# Substitutions in a minibinder against 7,8-dihydroneopterin aldolase

The target is 7,8-dihydroneopterin aldolase from an unclassified Oleiphilus.

Target sequence: MHDIIFIEGLSVSASIGIFDWEKRVKQDLIIDCQMPYSLAKAGQTNSINDTVSYAEVANAIIAIVTSKHHDLLEHLADEITAHIFSAFPVDQIELKLAKPGAVPEAKSVGIVIQRSRV

Starting binder sequence: SNASDAEVEAHMDKSVNMLRAGKKAAVLVRAYLSFTAKIPAKQARPMTLELIKRMEKAAKEVGSPEHQLYFEIFRDIALELLAQKEEREAAQ

This is the structural model for those sequences.
Amino acid sequence: MHDIIFIEGLSVSASIGIFDWEKRVKQDLIIDCQMPYSLAKAGQTNSINDTVSYAEVANAIIAIVTSKHHDLLEHLADEITAHIFSAFPVDQIELKLAKPGAVPEAKSVGIVIQRSRV
Amino acid sequence: SNASDAEVEAHMDKSVNMLRAGKKAAVLVRAYLSFTAKIPAKQARPMTLELIKRMEKAAKEVGSPEHQLYFEIFRDIALELLAQKEEREAAQ
């Protein structure tokens, strides 16, 4: 069992979707991210160098989401996880991307993906 | 099938209230698509024009640049979606 660094309910104003009108508006995207990472050393040393900054990860996610229009949540999710692996020393990510209210009868719709560093 | 006059008025009232509350253009467009999917283009055209008029008035009454922006984005997209609906139904 691993300790987890998490981001919950990160709200980002995104350009997302396959329809032409979606390219001309911003839609709220709710993002949850969980990254197994041992916190034992940072707990002992009280040093930020011994952990992964959830704030820096959140900022990286926001930058990718807002960088351009994405047609598919699946592709956006792959861009996010690839960047996190390249920039942070985590080996596994669970990422949820949700579009609240995109289907009026549903609270939200979206995807959950799980990726490991190659 | 057609919507009743009461259903049309309720949709327009709800849409104007969403604009006054500062809902983003995407929310307004989704509500518009959901309602107009249920009615023929010949009914959608006069409703869309009246809705745009009411939203323009509401955006001016609020007076914020953000409300004006959301109205303008909604107007442009709604008119395009209406034209596409009319083209599809004329081809049938």
């Amino acid at each position: 069992m691993h300790d987890i660094i998490f981001i919950e309910g990160l709200s980002v104003s995104a350009s997302i979707g396959i329809f032409d009108w979606e390219k001309r508006v911003k839609q709220d995207l709710i993002i949850d991210c969980q990254m197994p990472y041992s916190l034992a050393k940072a707990g002992q040393t009280n040093s930020i160098n011994d952990t992964v900054s959830y704030a820096e990860v959140a900022n990286a996610i926001i930058a990718i989401v807002t960088s351009k229009h994405h047609d598919l949540l699946e592709h956006l999710a792959d861009e996010i996880t690839a960047h996190i692996f390249s920039a942070f020393p985590v080996d596994q990510i669970e990422l949820k991307l949700a579009k609240p209210g995109a289907v009026p009868e549903a609270k939200s719709v979206g995807i959950v993906i799980q990726r490991s560093r190659v | 099938s057609n919507a009743s006059d009461a259903e049309v008025e309720a949709h327009m009232d709800k849409s104007v209230n969403m604009l006054r509350a500062g809902k983003k253009a995407a929310v307004l467009v989704r509500a518009y698509l959901s309602f107009t999917a249920k009615i023929p283009a010949k009914q959608a055209r006069p409703m869309t024009l009246e809705l745009i008029k009411r939203m323009e008035k509401a955006a001016k009454e609020v007076g914020s640049p953000e409300h004006q922006l959301y109205f303008e984005i909604f107007r442009d997209i709604a008119l395009e979606l209406l034209a596409q609906k009319e083209e599809r139904e004329a081809a049938q």

All structures and binding effects described here, however plausible, are computed rather than measured.

## Asparagine in place of Arg30

Would a binder with asparagine in place of Arg30 be a stronger or a weaker candidate than the starting design?

Result: Stronger, according to the prediction. In the binder's second helix, Arg30 lies against the target's Trp21 and Ala102 and hydrogen-bonds to its Gln27, but also brings a positive charge near its Lys99. Asparagine gives up the hydrogen bond and keeps the packing, while binder Lys24 and Ala26 settle against target Asp28 and Gln27, respectively. Relief of charge repulsion probably explains the gain. This variant becomes the baseline, the design on which further substitutions are made and judged.

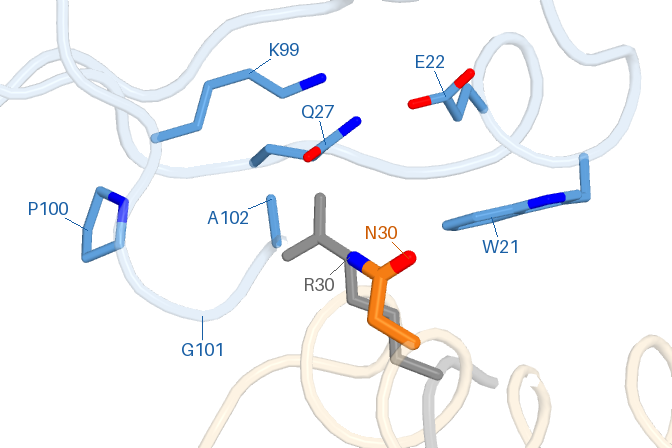
Asparagine (orange) in place of binder Arg30 (gray), with target residues including Trp21, Gln27, Lys99 and Ala102 in blue. In every panel, a dashed line is a polar contact in that particular model; the text follows the consensus of the predictions, so the two can differ.

## Tyrosine in place of Lys24

Does tyrosine in place of the binder's Lys24 compromise binding?

Result: Yes, predicted binding is compromised. From its loop, Lys24 forms a salt bridge with target Asp28. Tyrosine rests against the target's Gln27 and Asp28 but carries no charge, and its packing apparently cannot make up for the lost pairing. Lys24 stays.

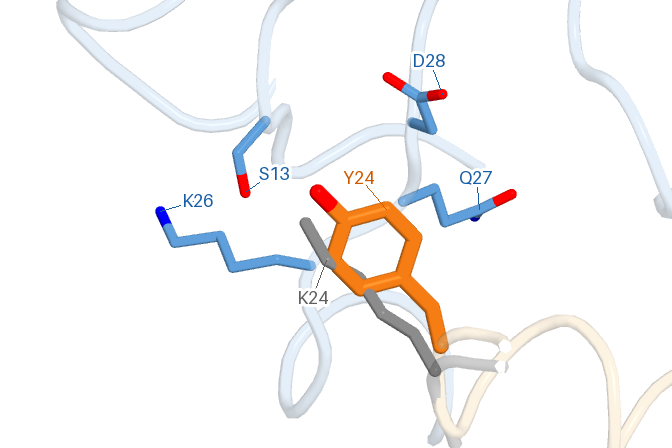
Tyrosine in place of binder Lys24, with target Ser13, Lys26, Gln27 and Asp28.

## Tryptophan in place of Lys24, tyrosine in place of Val29

Do tryptophan in place of Lys24 and tyrosine in place of Val29 make a stronger binder than the baseline?

Result: No, modelled binding weakens greatly. In the baseline, Lys24 pairs with target Asp28, and Val29, in the second helix, touches target Trp21. The variant cannot be placed reliably on the target. Lost charge and added bulk are both possible causes, and neither substitution is kept.

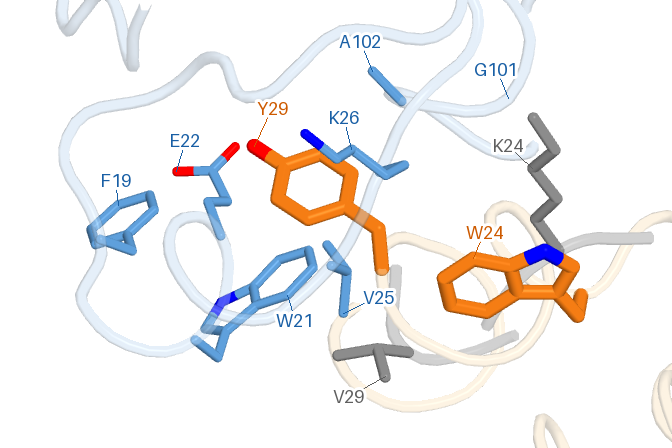
Tryptophan and tyrosine in place of binder Lys24 and Val29, overlaid on the baseline pose near target Trp21, Val25 and Lys26.

## Methionine in place of Asn30, phenylalanine in place of Ile77

Would methionine in place of Asn30 and phenylalanine in place of Ile77 make the binder a stronger or a weaker candidate?

Result: Far weaker, the prediction suggests. Both Asn30 and the fourth helix's Ile77 lean on target Trp21. Larger side chains may crowd that ring, but the variant's position is too uncertain to tell. The baseline stands.

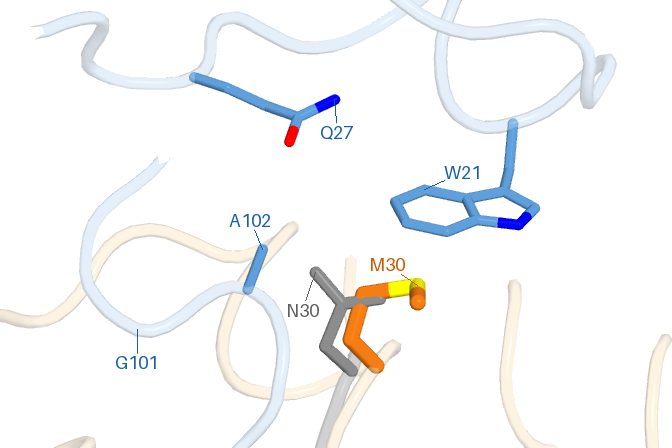
Methionine in place of binder Asn30, with target Trp21, Gln27, Gly101 and Ala102.

## Glycine in place of Ala26

Is binding compromised by glycine in place of the binder's Ala26?

Result: Yes, computed binding suffers severely. Ala26, in the second helix, nestles among the target's Trp21, Val25 and Gln27. Glycine only grazes the target's Trp21, Val25 and Lys26, and binder Lys24 loses its packing against target Asp28. The alanine methyl group likely fills a small space, and glycine may also loosen the helix. Ala26 is retained.

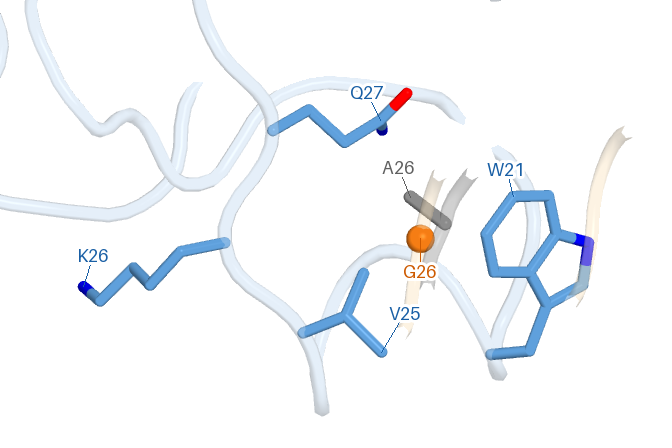
Glycine in place of binder Ala26, with target Trp21, Val25, Lys26 and Gln27.

## Isoleucine in place of Ala26, lysine in place of Ser34

Do isoleucine in place of the binder's Ala26 and lysine in place of its Ser34 bring about stronger binding?

Result: No, predicted binding weakens sharply. The baseline has Ala26 tucked beside target Trp21 and Ser34, farther along the same helix, against target Pro104. No dependable arrangement emerges for the variant. Branched isoleucine may be too large, though lysine could also be responsible. Both are dropped.

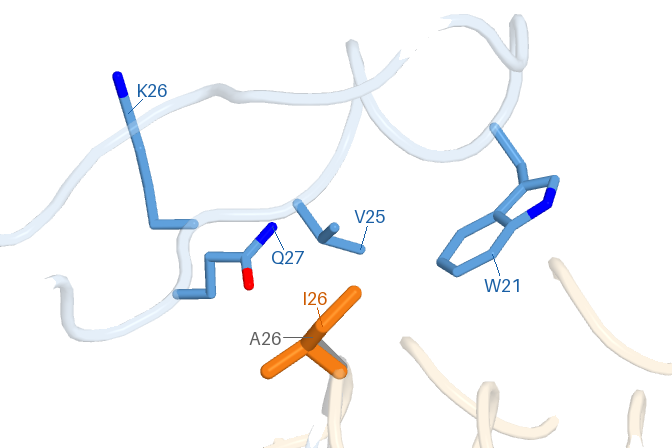
Isoleucine in place of binder Ala26, with target Trp21, Val25, Lys26 and Gln27.

## Glycine in place of Ala25, arginine in place of Ala26

Would a binder with glycine in place of Ala25 and arginine in place of Ala26 be a stronger or a weaker candidate?

Result: Much weaker, as modelled. Binder Ala25 makes no consistent target contact, whereas Ala26 meets the target's Trp21, Val25 and Gln27. The new contacts are uncertain, but arginine may not fit there and glycine may destabilize the helix. Both alanines remain.

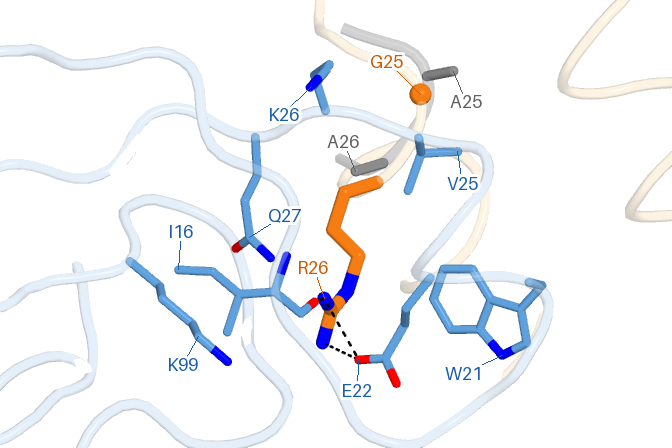
Glycine and arginine in place of binder Ala25 and Ala26, near target Trp21, Val25 and Gln27.

## Tyrosine in place of Val29, tryptophan in place of Glu80

Do tyrosine in place of the binder's Val29 and tryptophan in place of its Glu80 compromise binding?

Result: Yes, binding is expected to be badly compromised. Val29 contacts target Trp21, and Glu80, in the fourth helix, makes a salt bridge to target Arg24 that tryptophan cannot form. Neither variant containing Tyr29 docks convincingly, which casts suspicion on it without isolating its effect. The baseline is unchanged.

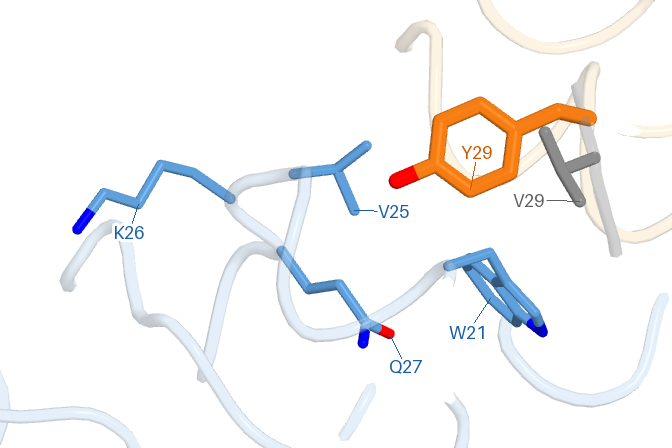
Tyrosine in place of binder Val29, with target Trp21, Val25, Lys26 and Gln27.

## Isoleucine in place of Ala26, leucine in place of Asn30

Do isoleucine in place of Ala26 and leucine in place of Asn30 give the binder a stronger hold?

Result: No, computed binding falls steeply. Both original residues touch target Trp21, with Asn30 also reaching target Ala102, while the variant has no trustworthy placement. Extra hydrophobic surface helps only where it fits, and here it may push the helix away. The pair is set aside.

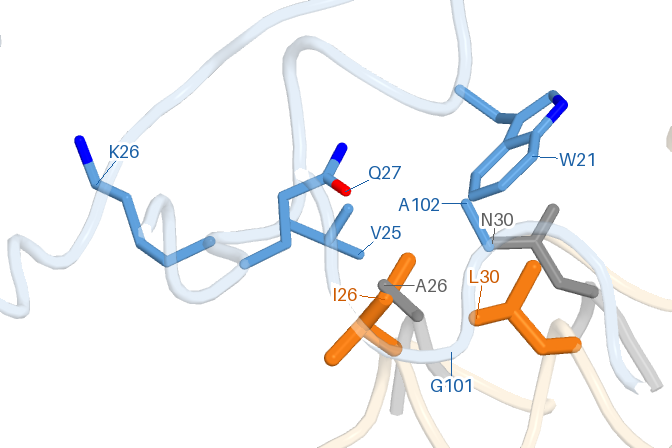
Isoleucine and leucine in place of binder Ala26 and Asn30, near target Trp21, Val25, Gln27 and Ala102.

## Valine in place of Lys14, lysine in place of Ile77

Would valine in place of Lys14 and lysine in place of Ile77 make a stronger or a weaker binder?

Result: Far weaker, by prediction. Lys14, in the first helix, only brushes target Pro104, while Ile77 sits against target Trp21. Lys77 would put a positive charge by that ring and near target Arg24. This is a plausible cause, although the variant's contacts are unresolved and valine may contribute. Neither is carried forward.

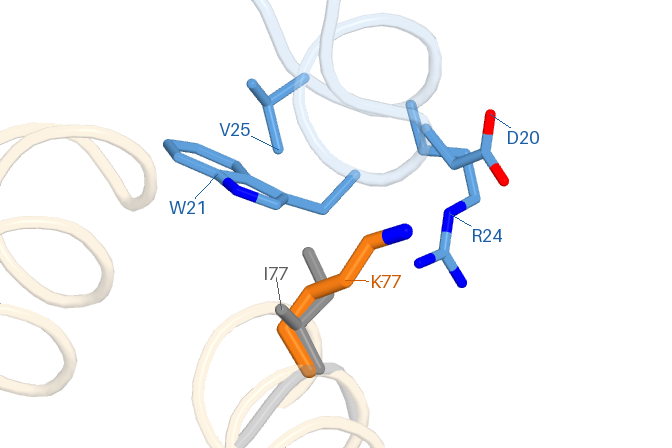
Lysine in place of binder Ile77, overlaid on the baseline pose with target Asp20, Trp21, Arg24 and Val25.

## Threonine in place of Asp13, aspartate in place of Glu80

Do threonine in place of the binder's Asp13 and aspartate in place of its Glu80 compromise binding?

Result: They don't; they strengthen predicted binding. Position 13, in the first helix, has no lasting target contact before or after. Asp80 preserves the salt bridge to target Arg24, and binder Ile77 now meets that arginine too. The shorter acid may hold it closer, but the credit cannot be divided. Both substitutions enter the baseline.

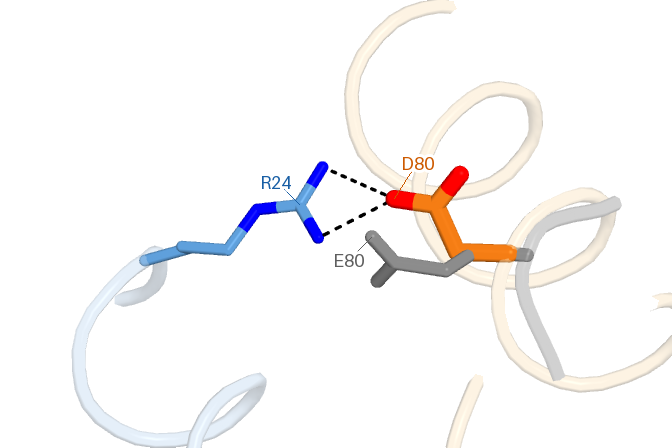
Aspartate in place of binder Glu80, with target Arg24.

## Proline in place of Ser34

Does proline in place of the binder's Ser34 bring about stronger binding than that of the baseline?

Result: No, modelled binding weakens. Serine rests on target Pro104, which the new proline scarcely reaches. Lacking a backbone amide hydrogen, proline probably distorts this stretch of helix. Ser34 stays.

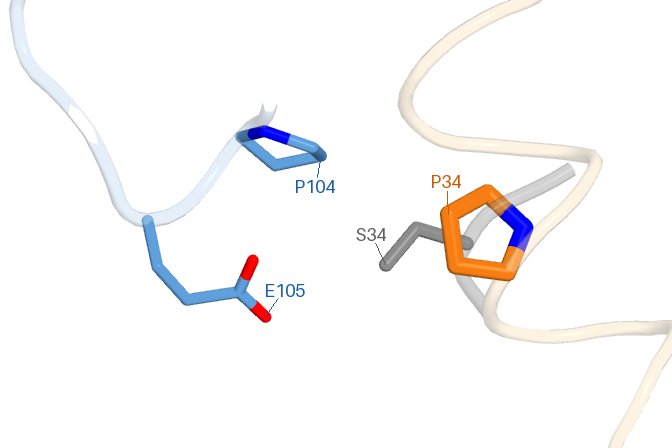
Proline in place of binder Ser34, with target Pro104 and Glu105.

## Glutamine in place of Ile73, lysine in place of Ala83

Would a binder with glutamine in place of Ile73 and lysine in place of Ala83 be a stronger or a weaker candidate?

Result: Stronger, it seems from the prediction. Both positions lie in the fourth helix. Ile73 only skims the target's Arg24 and Val25, whereas glutamine settles against that valine, perhaps through its longer reach. Binder Ala26 meanwhile trades contact with target Val25 for target Trp21. Neither residue at position 83 steadily touches the target, though an indirect effect is possible. Both substitutions join the baseline.

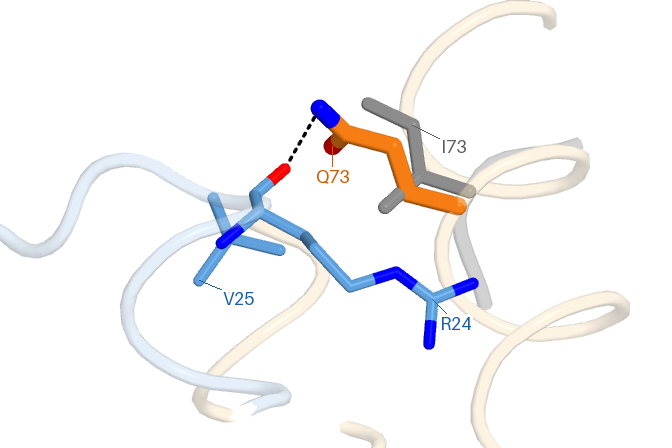
Glutamine in place of binder Ile73, with target Arg24 and Val25.

## Tyrosine in place of Asn30

Does tyrosine in place of the binder's Asn30 compromise binding?

Result: No, predicted binding is intact and about equal to the baseline's. Tyrosine keeps the contacts with target Trp21 and Ala102, adds packing against target Gln27 and Gly101, and hydrogen-bonds to target Glu22, Gln27 and Lys99. These richer contacts do not explain the lack of improvement. Asn30 is retained.

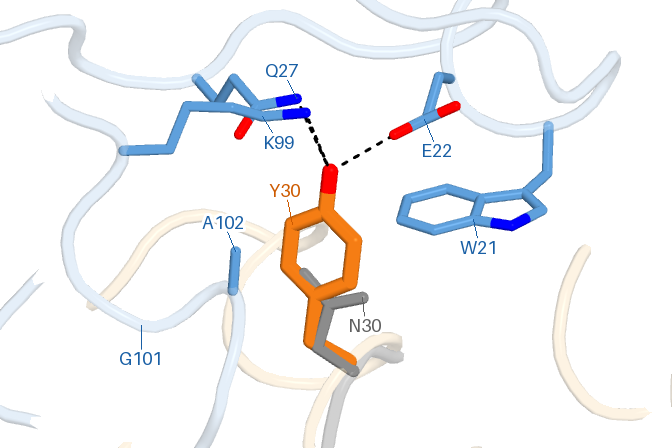
Tyrosine in place of binder Asn30, near target Trp21, Glu22, Gln27 and Lys99.

## Serine in place of Val27

Does serine in place of the binder's Val27 bring about stronger binding?

Result: No, binding is expected to weaken. Val27, in the second helix, covers target Gly101, while serine makes only glancing contact with target Pro100 and Gly101. The smaller, polar side chain presumably covers this loop less well. Val27 remains.

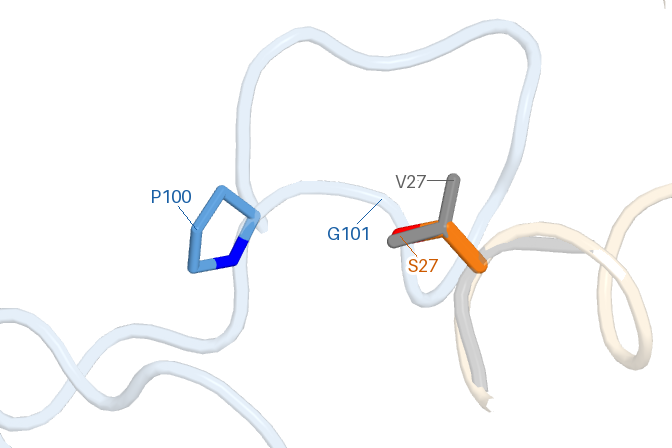
Serine in place of binder Val27, with target Pro100 and Gly101.

## Tyrosine in place of Ala31, tryptophan in place of Gln73

Would tyrosine in place of Ala31 and tryptophan in place of Gln73 make the binder a stronger or a weaker candidate?

Result: Much weaker, as computed. In the second helix, tyrosine turns alanine's faint touch on target Pro104 into fuller packing, and tryptophan meets target Val25 as glutamine does. The contacts leave the loss unexplained, and the baseline stands.

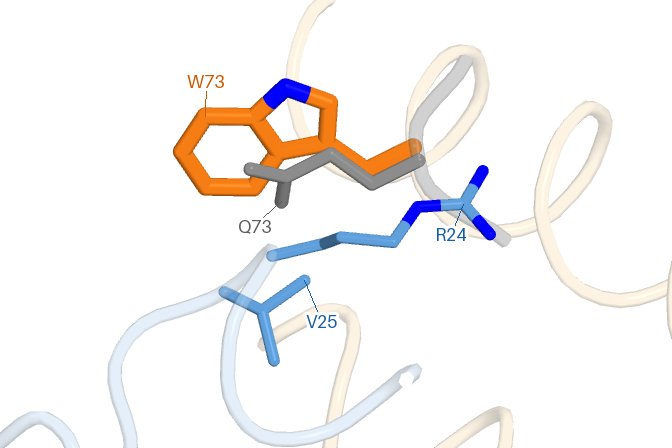
Tryptophan in place of binder Gln73, with target Arg24 and Val25.

## Leucine in place of Val27, glutamine in place of Ile77

Is binding compromised by leucine in place of the binder's Val27 and glutamine in place of its Ile77?

Result: Yes, predicted binding is heavily compromised. Leucine still touches target Gly101. Glutamine keeps the contacts with target Trp21 and Arg24 and adds a hydrogen bond to the latter, while binder Leu81 gains contact with the tryptophan. Burying a polar amide beside that ring may be costly, but leucine's share is unknown. Neither is kept.

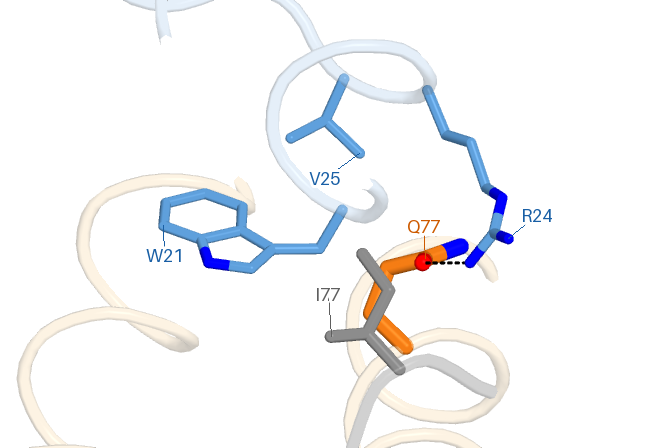
Glutamine in place of binder Ile77, with target Trp21, Arg24 and Val25.

## What this target wants from a binder

The best design carries Thr13, Asn30, Gln73, Asp80 and Lys83. It is predicted to bind far better than the start, with a confidently modelled interface.

Final binder sequence: SNASDAEVEAHMTKSVNMLRAGKKAAVLVNAYLSFTAKIPAKQARPMTLELIKRMEKAAKEVGSPEHQLYFEQFRDIALDLLKQKEEREAAQ

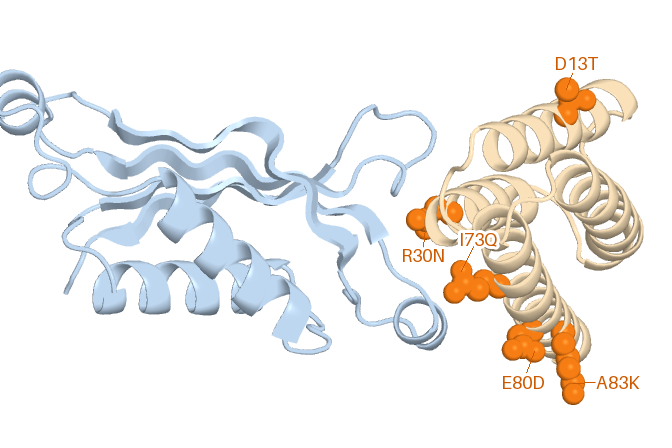
The final complex, with the target pale blue, the binder pale orange and side chains that differ from the start as orange spheres.

The predictions favor surrounding target Trp21 with the binder's small Ala26, aliphatic Val29, Leu33 and Ile77, and a neutral residue capable of hydrogen bonding at position 30, either asparagine or tyrosine. Around this patch they favor complementary charges, with binder Lys24 facing target Asp28 and binder Asp80 facing target Arg24. The binder's nonpolar Val27, small Ser34 and flexible Gln73 complete the interface against the target's Gly101, Pro104 and Val25, respectively.

They disfavor a positive charge near target Lys99 and, in the binder, tyrosine at position 24, glycine at 26, serine at 27 and proline at 34. Bulky residues at 26, 29 or 73 and polar ones at 77 also look unfavorable, although that evidence comes only from paired substitutions.